The target is a bacterial carrier domain-containing protein.

Target sequence: MIDKNAVKEQIATFLKQPVSRLQDDTSLTSLVVESFILVEMIIDLQDAFGLRLVQEDMKDVKTVGDLTKLFVSRAGAAS

Starting nanobody, numbered sequentially like the target: QVQLVESGGGLVQAGGSLRLSCAASGYFGSIQIMGWFRQAPGKEREGVAAMDIKGGLWLYADSVKGRFTISRDKGKNTVYLQMDSLKPEDTATYYCAARVRPTPWGNALHWGQGTQVTVSS

Here is the predicted structure of the unmutated complex.
Amino acid sequence: MIDKNAVKEQIATFLKQPVSRLQDDTSLTSLVVESFILVEMIIDLQDAFGLRLVQEDMKDVKTVGDLTKLFVSRAGAAS
Amino acid sequence: QVQLVESGGGLVQAGGSLRLSCAASGYFGSIQIMGWFRQAPGKEREGVAAMDIKGGLWLYADSVKGRFTISRDKGKNTVYLQMDSLKPEDTATYYCAARVRPTPWGNALHWGQGTQVTVSS
């Protein structure tokens, strides 16, 4: 279903970056400087995986790994 | 064509507060994201805050976290930027930006004309 590789592939496609740049410890703000584009990326992920996040979900998300774990976790909890 | 009108800029002392408004009109489809950018003289324009208008998520630049708050007026496609604990380095022209979905060109940002914020020490 949704696993962290699927989430990383979606991020790579959105940013037009190679997946190899998307390590778990890669900072989101180092990949995407603009807050506007980061919000767009998160909307793209929500649409791709059919999930809706709330602001509390994003509280401690700083890295690619944090973001992928969030989407995988939310996909599991939605069932 | 989308039109964005900013208001609320002005002169304020360091430590003070201002609230910016941006109202959107003249669009086809629905606005997906609204946000704020700023540009100081001689510097590159930078994103300050952005909000997913439909989903309610929002993000800030690290330089303004804890001091600035983005919010919206449901039903009017108006966003606000509450700026507290202002510093002289916050002095800039502040621009509203929006992305509208659906659009024939998909990725174009729509920009307001800007409102000046000046923070004196």

All the structures and binding outcomes here are computed predictions, not measurements.

## L57I and R99K

Is the mutant with L57I and R99K predicted to strengthen or weaken binding? Strengthen it, so it becomes the current lead.

In the binder's CDR2, L57 rests on the target's L53 and V54. Isoleucine keeps both and adds I42 and M58, suggesting a better fit to this hydrophobic patch. In CDR3, K99 preserves arginine's contact with target F36 and its salt bridge to E40, and also packs against E40. Binder G56 gains a backbone hydrogen bond to target Q55. Either edit could be responsible.

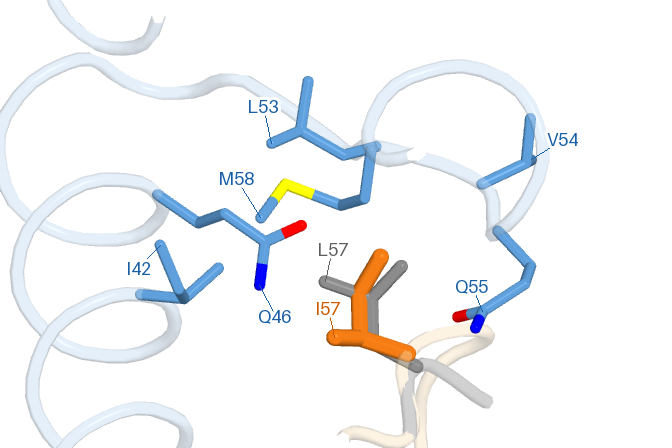
L57I beside target I42, L53, V54 and M58, with the old side chain gray, the new one orange and target residues blue. The close-ups each come from a single predicted structure, whose polar contacts are dashed; some don't hold up in repeat predictions, and the text doesn't count them.

## Q32E, G56N, L59D and L109P

Do Q32E, G56N, L59D and L109P weaken or strengthen predicted binding? They weaken it sharply, leaving no reliable pose.

All these positions touch the target in the current lead: Q32 meets its I43, G56 its Q55, L59 its L38 and V39, and L109 its F36. A short, charged aspartate may sit badly against hydrophobic side chains, and proline may distort CDR3.

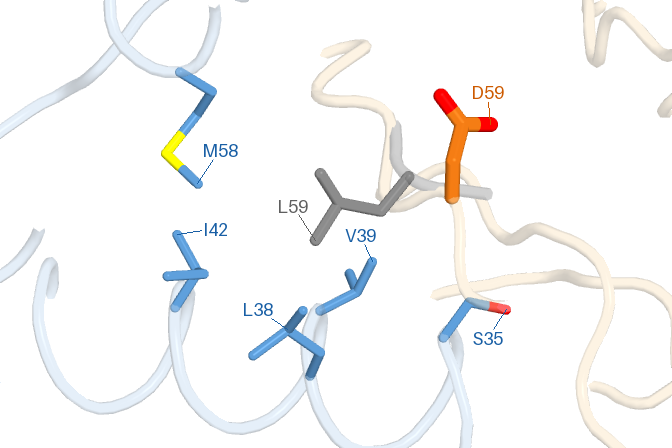
L59D laid onto the earlier pose, near target L38, V39 and I42.

## W58T and N107F

Do W58T and N107F strengthen or weaken the modelled complex? They weaken it.

In CDR2, threonine keeps the backbone hydrogen bond to target Q55 and adds another hydrogen bond, but gives up tryptophan's packing there. Nearby, binder G56 loses its bond to Q55 and I57 slips off target I42. CDR3 position 107 makes no lasting contact before or after, so the loosened CDR2 is the likelier cause.

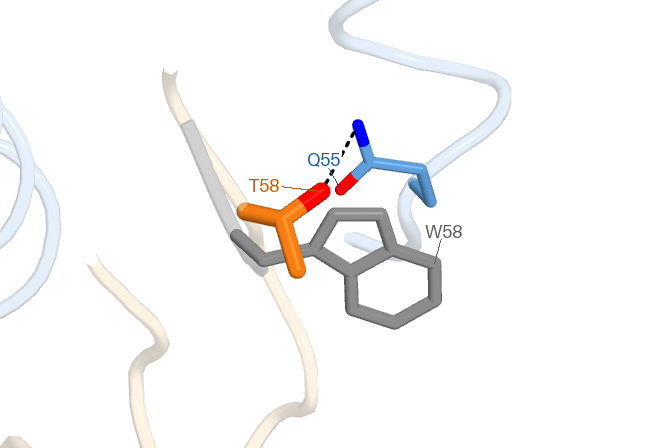
W58T beside target Q55.

## G35P and G56N

Would you expect G35P and G56N to destabilise the complex? Yes, the prediction is much poorer, with no trustworthy pose.

The binder's G35, in CDR1, grazes target F36, while G56 bonds to target Q55 through its backbone. Glycine fits tight spaces and allows unusual backbone angles, so either replacement might disturb the local shape.

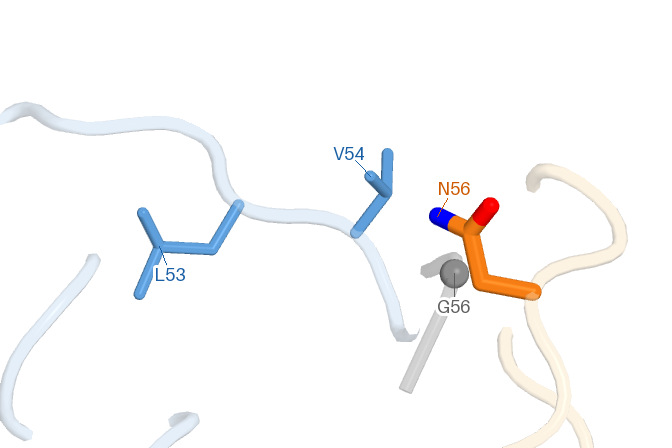
G56N near target L53 and V54.

## K54R, G55S and L59E

Do K54R, G55S and L59E hurt predicted binding? No, they help, and this mutant becomes the current lead.

All are in CDR2. E59 keeps leucine's contacts with target L38 and V39 and extends to S35 and I42. Glutamate's carbon stem can pack while its tip stays polar, which may suit a hydrophobic patch bordered by serine. Binder A50 also gains target S35, and the new serine brushes target L53, V54 and Q55.

There are apparent costs: binder G56 loses its backbone bond, and R54, where lysine had no stable contact, sits near the target's similarly charged R52.

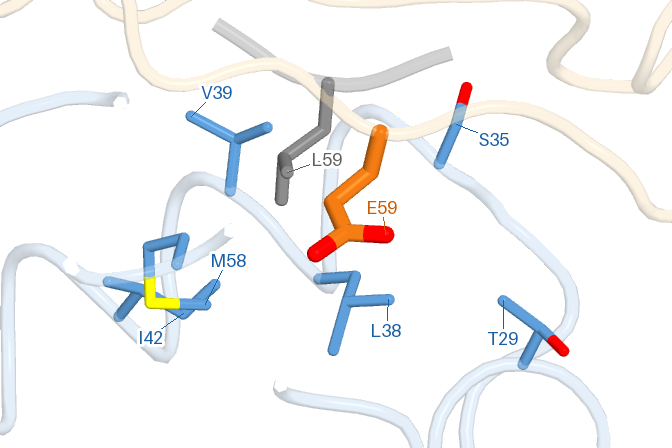
L59E among target S35, L38, V39 and I42.

## M51Y, A97L and L109V

Are M51Y, A97L and L109V predicted to strengthen or weaken binding? Weaken it greatly, and no dependable pose emerges.

The binder's M51 only skims target V39, and A97 skims F36, so larger residues may lack room. Meanwhile, valine shortens the CDR3 side chain that lies against F36.

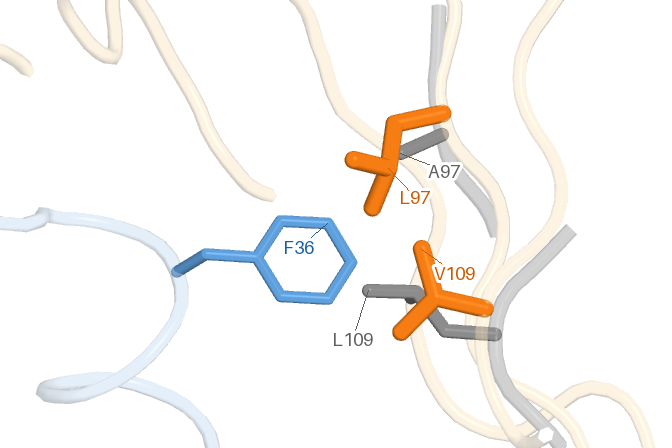
A97L and L109V around target F36.

## A50L, S55L, I57F and E59T

Do A50L, S55L, I57F and E59T weaken or strengthen modelled binding? They weaken it severely, and the pose becomes uncertain.

This reshapes much of CDR2. Binder A50 already fits against target S35, F36 and V39, and I57 against I42 and its neighbours. Enlarging these and S55 could crowd the interface, while threonine lacks the reach of E59.

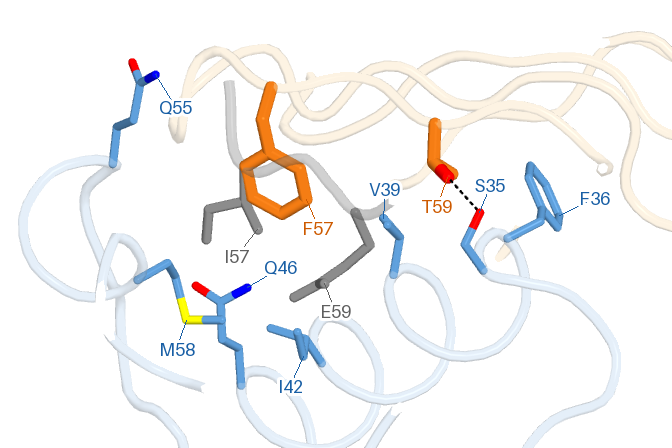
I57F and E59T near target S35, V39, I42 and M58.

## I57V, E59I and K99I

Do I57V, E59I and K99I strengthen or weaken the predicted complex? They weaken it heavily, with no credible pose.

Valine trims the binder's contact with the patch around target L53. The isoleucines replace E59, which reaches target S35, and K99, which pairs with target E40. Lost reach and a lost salt bridge are both plausible causes.

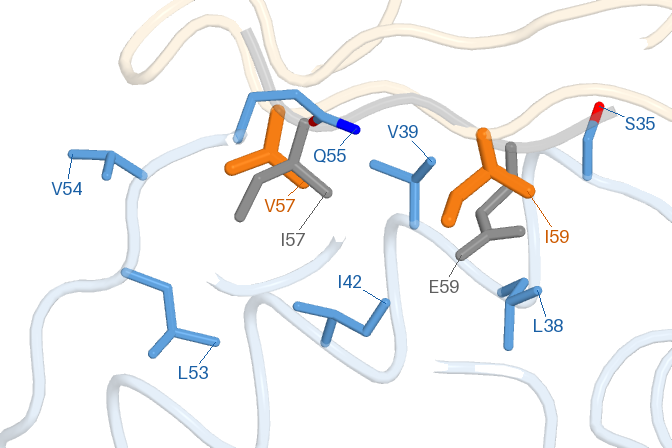
E59I and I57V near target L38, V39, I42 and L53.

## A97W and K99M

Would you expect A97W and K99M to destabilise the complex? Yes, it is predicted to be far less stable, with no clear pose.

Methionine resembles lysine in length but cannot form its salt bridge to target E40. Tryptophan adds considerable bulk where alanine just reaches target F36. Either CDR3 edit could be the problem.

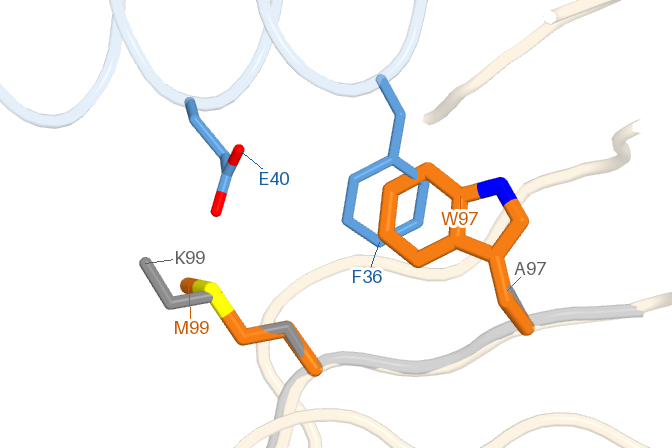
K99M and A97W laid onto the earlier pose, beside target F36 and E40.

## D52N and G56R

Do D52N and G56R hurt predicted binding? Yes, badly, and the model settles on no convincing pose.

Binder D52 lies against target I43, and G56 now only grazes target Q55. Asparagine keeps the size of aspartate but drops its charge, while arginine is a drastic change from glycine. This is another setback involving G56, though it is never changed alone.

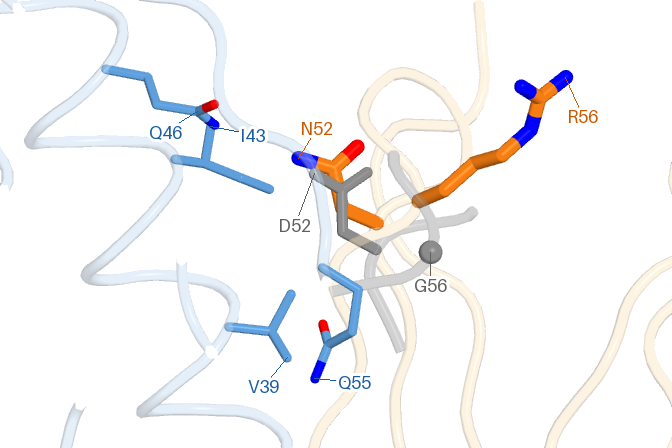
D52N and G56R near target I43, Q46 and Q55.

## G35R, A50H and W58Q

Are G35R, A50H and W58Q predicted to strengthen or weaken binding? Weaken it, and the nanobody adopts a different pose.

In the current lead, G35 and A50 lie by target F36, and W58 rests on target Q55. None of the replacements holds a consistent contact. Bulk at the small positions may force the binder out of its original placement.

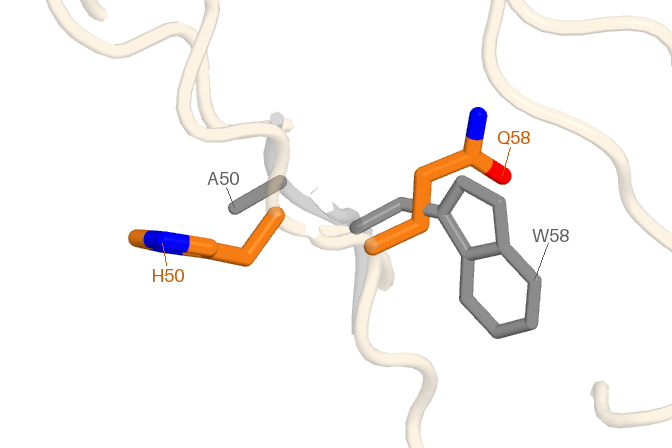
A50H and W58Q with the old binder laid onto the new pose, and no target residue close enough to draw.

## R54D and K99R

Do R54D and K99R weaken or strengthen computed binding? They weaken it.

Aspartate removes the like-charge pairing with target R52 but forms no lasting contact of its own. Arginine at binder position 99 keeps target F36 and the E40 salt bridge, yet loses lysine's packing against E40. That hints at a preference for lysine, although the edits are not separated.

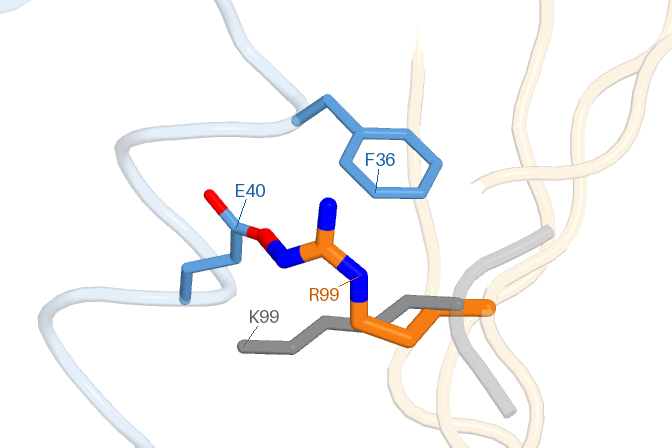
K99R beside target F36 and E40.

## D52W, S55N, G56S and K99W

Do D52W, S55N, G56S and K99W strengthen or weaken the modelled complex? They weaken it drastically, leaving its pose unresolved.

Tryptophans replace the binder's D52, next to target I43, and K99, the partner of target E40. Crowding and the missing charge pair could both matter, as could altering the CDR2 residues that brush target Q55.

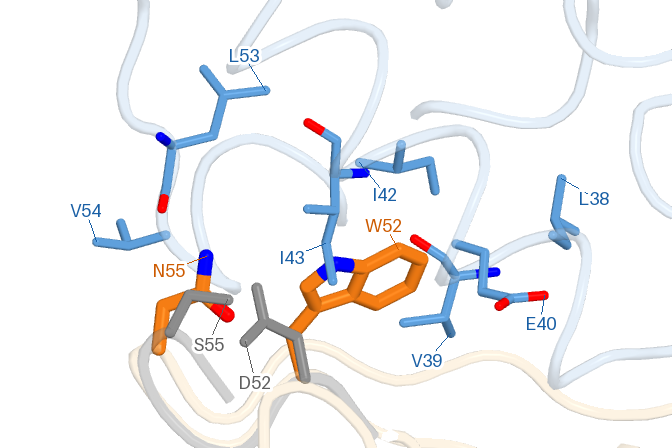
D52W and S55N laid onto the earlier pose, near target I43, L53 and V54.

## M34A, P102L, N107F and L109Y

Would you expect M34A, P102L, N107F and L109Y to destabilise the complex? No, it is predicted to be more stable, and this mutant becomes the current lead.

In CDR3, Y109 keeps leucine's contact with target F36 while also packing against E40 and hydrogen bonding to it. A ring with a hydroxyl suits neighbouring aromatic and acidic residues, making this the likeliest contributor. Binder I57 also gains target Q55.

In CDR1, A34 grazes target F36 as methionine did, while CDR3 positions 102 and 107 still make no stable contact. The contacts reveal no role for those edits.

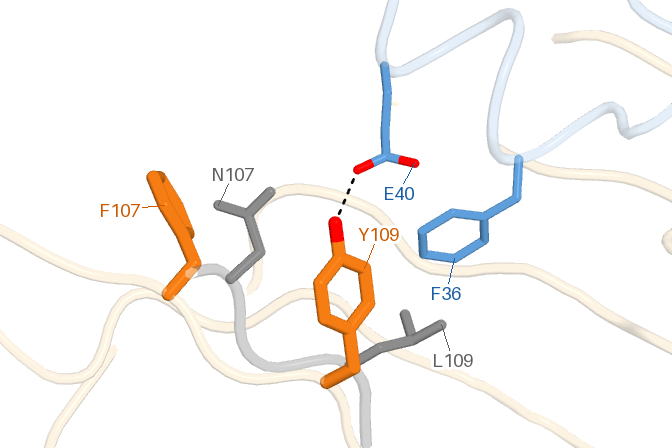
L109Y and N107F, with target F36 and E40.

## W58T, E59L and Y109I

Do W58T, E59L and Y109I hurt predicted binding? Yes, by a wide margin.

T58 keeps the backbone bond to target Q55 but loses the packing. L59 holds target L38 and V39 while letting go of S35 and I42. I109 loses target E40 and hardly meets F36. Binder I57 also leaves target I42 and Q55. A new contact between binder D62 and target T29 apparently cannot compensate.

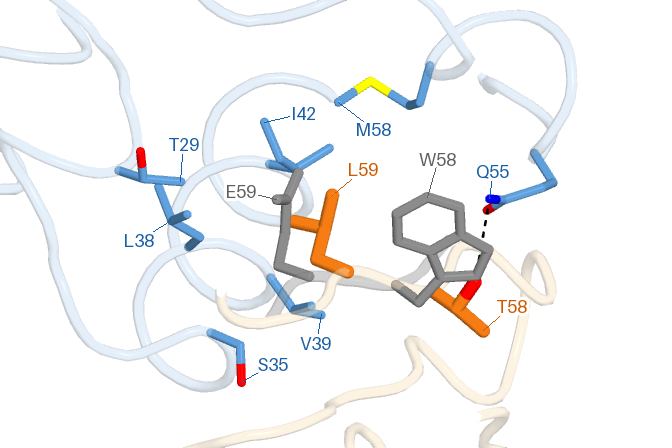
E59L and W58T near target S35, L38, V39, I42 and Q55.

## A34K, G35L and I57G

Are A34K, G35L and I57G predicted to strengthen or weaken binding? Weaken it greatly, with no reliable pose.

Glycine removes the side chain that spans target I42, L53, V54, Q55 and M58. The CDR1 edits add bulk near target F36, so both an emptied patch and crowding could contribute.

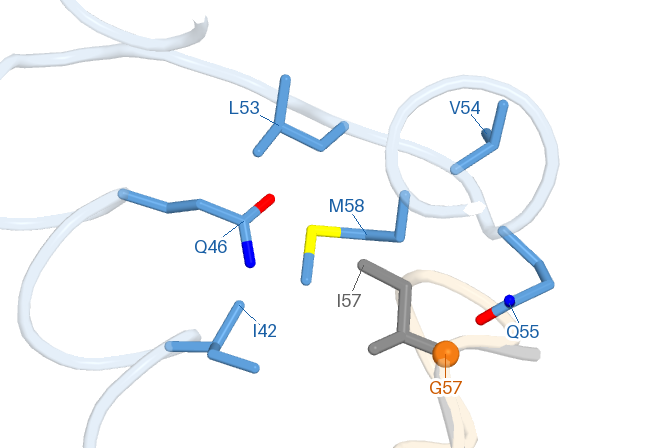
I57G laid onto the earlier pose, near target I42, L53, V54 and M58.

## What this target favors

The best design carries M34A, K54R, G55S, L57I, L59E, R99K, P102L, N107F and L109Y. Its predicted binding is far better than the starting nanobody's, with moderate confidence in the interface.

Final sequence: QVQLVESGGGLVQAGGSLRLSCAASGYFGSIQIAGWFRQAPGKEREGVAAMDIRSGIWEYADSVKGRFTISRDKGKNTVYLQMDSLKPEDTATYYCAAKVRLTPWGFAYHWGQGTQVTVSS

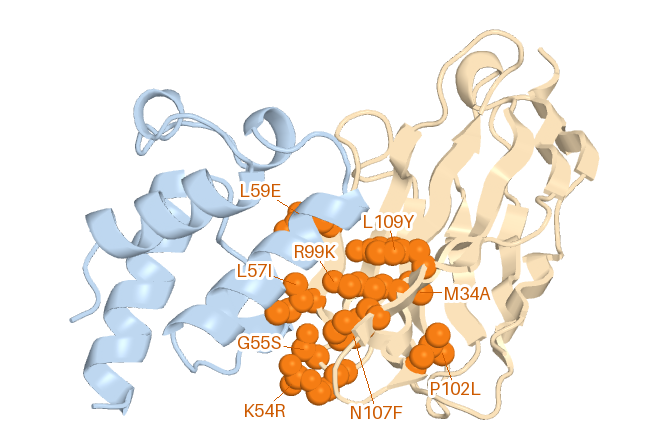
The final complex, with the target pale blue, the binder pale orange and side chains changed from the start as orange spheres.

The predictions favor covering the target's helical face around F36, V39 and I43, using the binder's hydrophobic I33 and F37, a small A50, and Q32 and D52 alongside. Target E40 appears to suit a positive charge at binder position 99, preferably lysine, and a tyrosine at 109, both also resting on F36.

In CDR2, they favor isoleucine at 57 for the target's I42, L53, V54 and M58, tryptophan at 58 against its Q55, and glutamate at 59 reaching from its S35 to I42. Framework hydrogen bonds from binder G47, A49 and D62 to target E34, S35 and T29 complete the interface.

The predictions disfavor enlarging binder G35, A50, G56 or A97, removing the charge at 99, or shrinking W58. Every edit comes with others, so these preferences are inferred from combinations.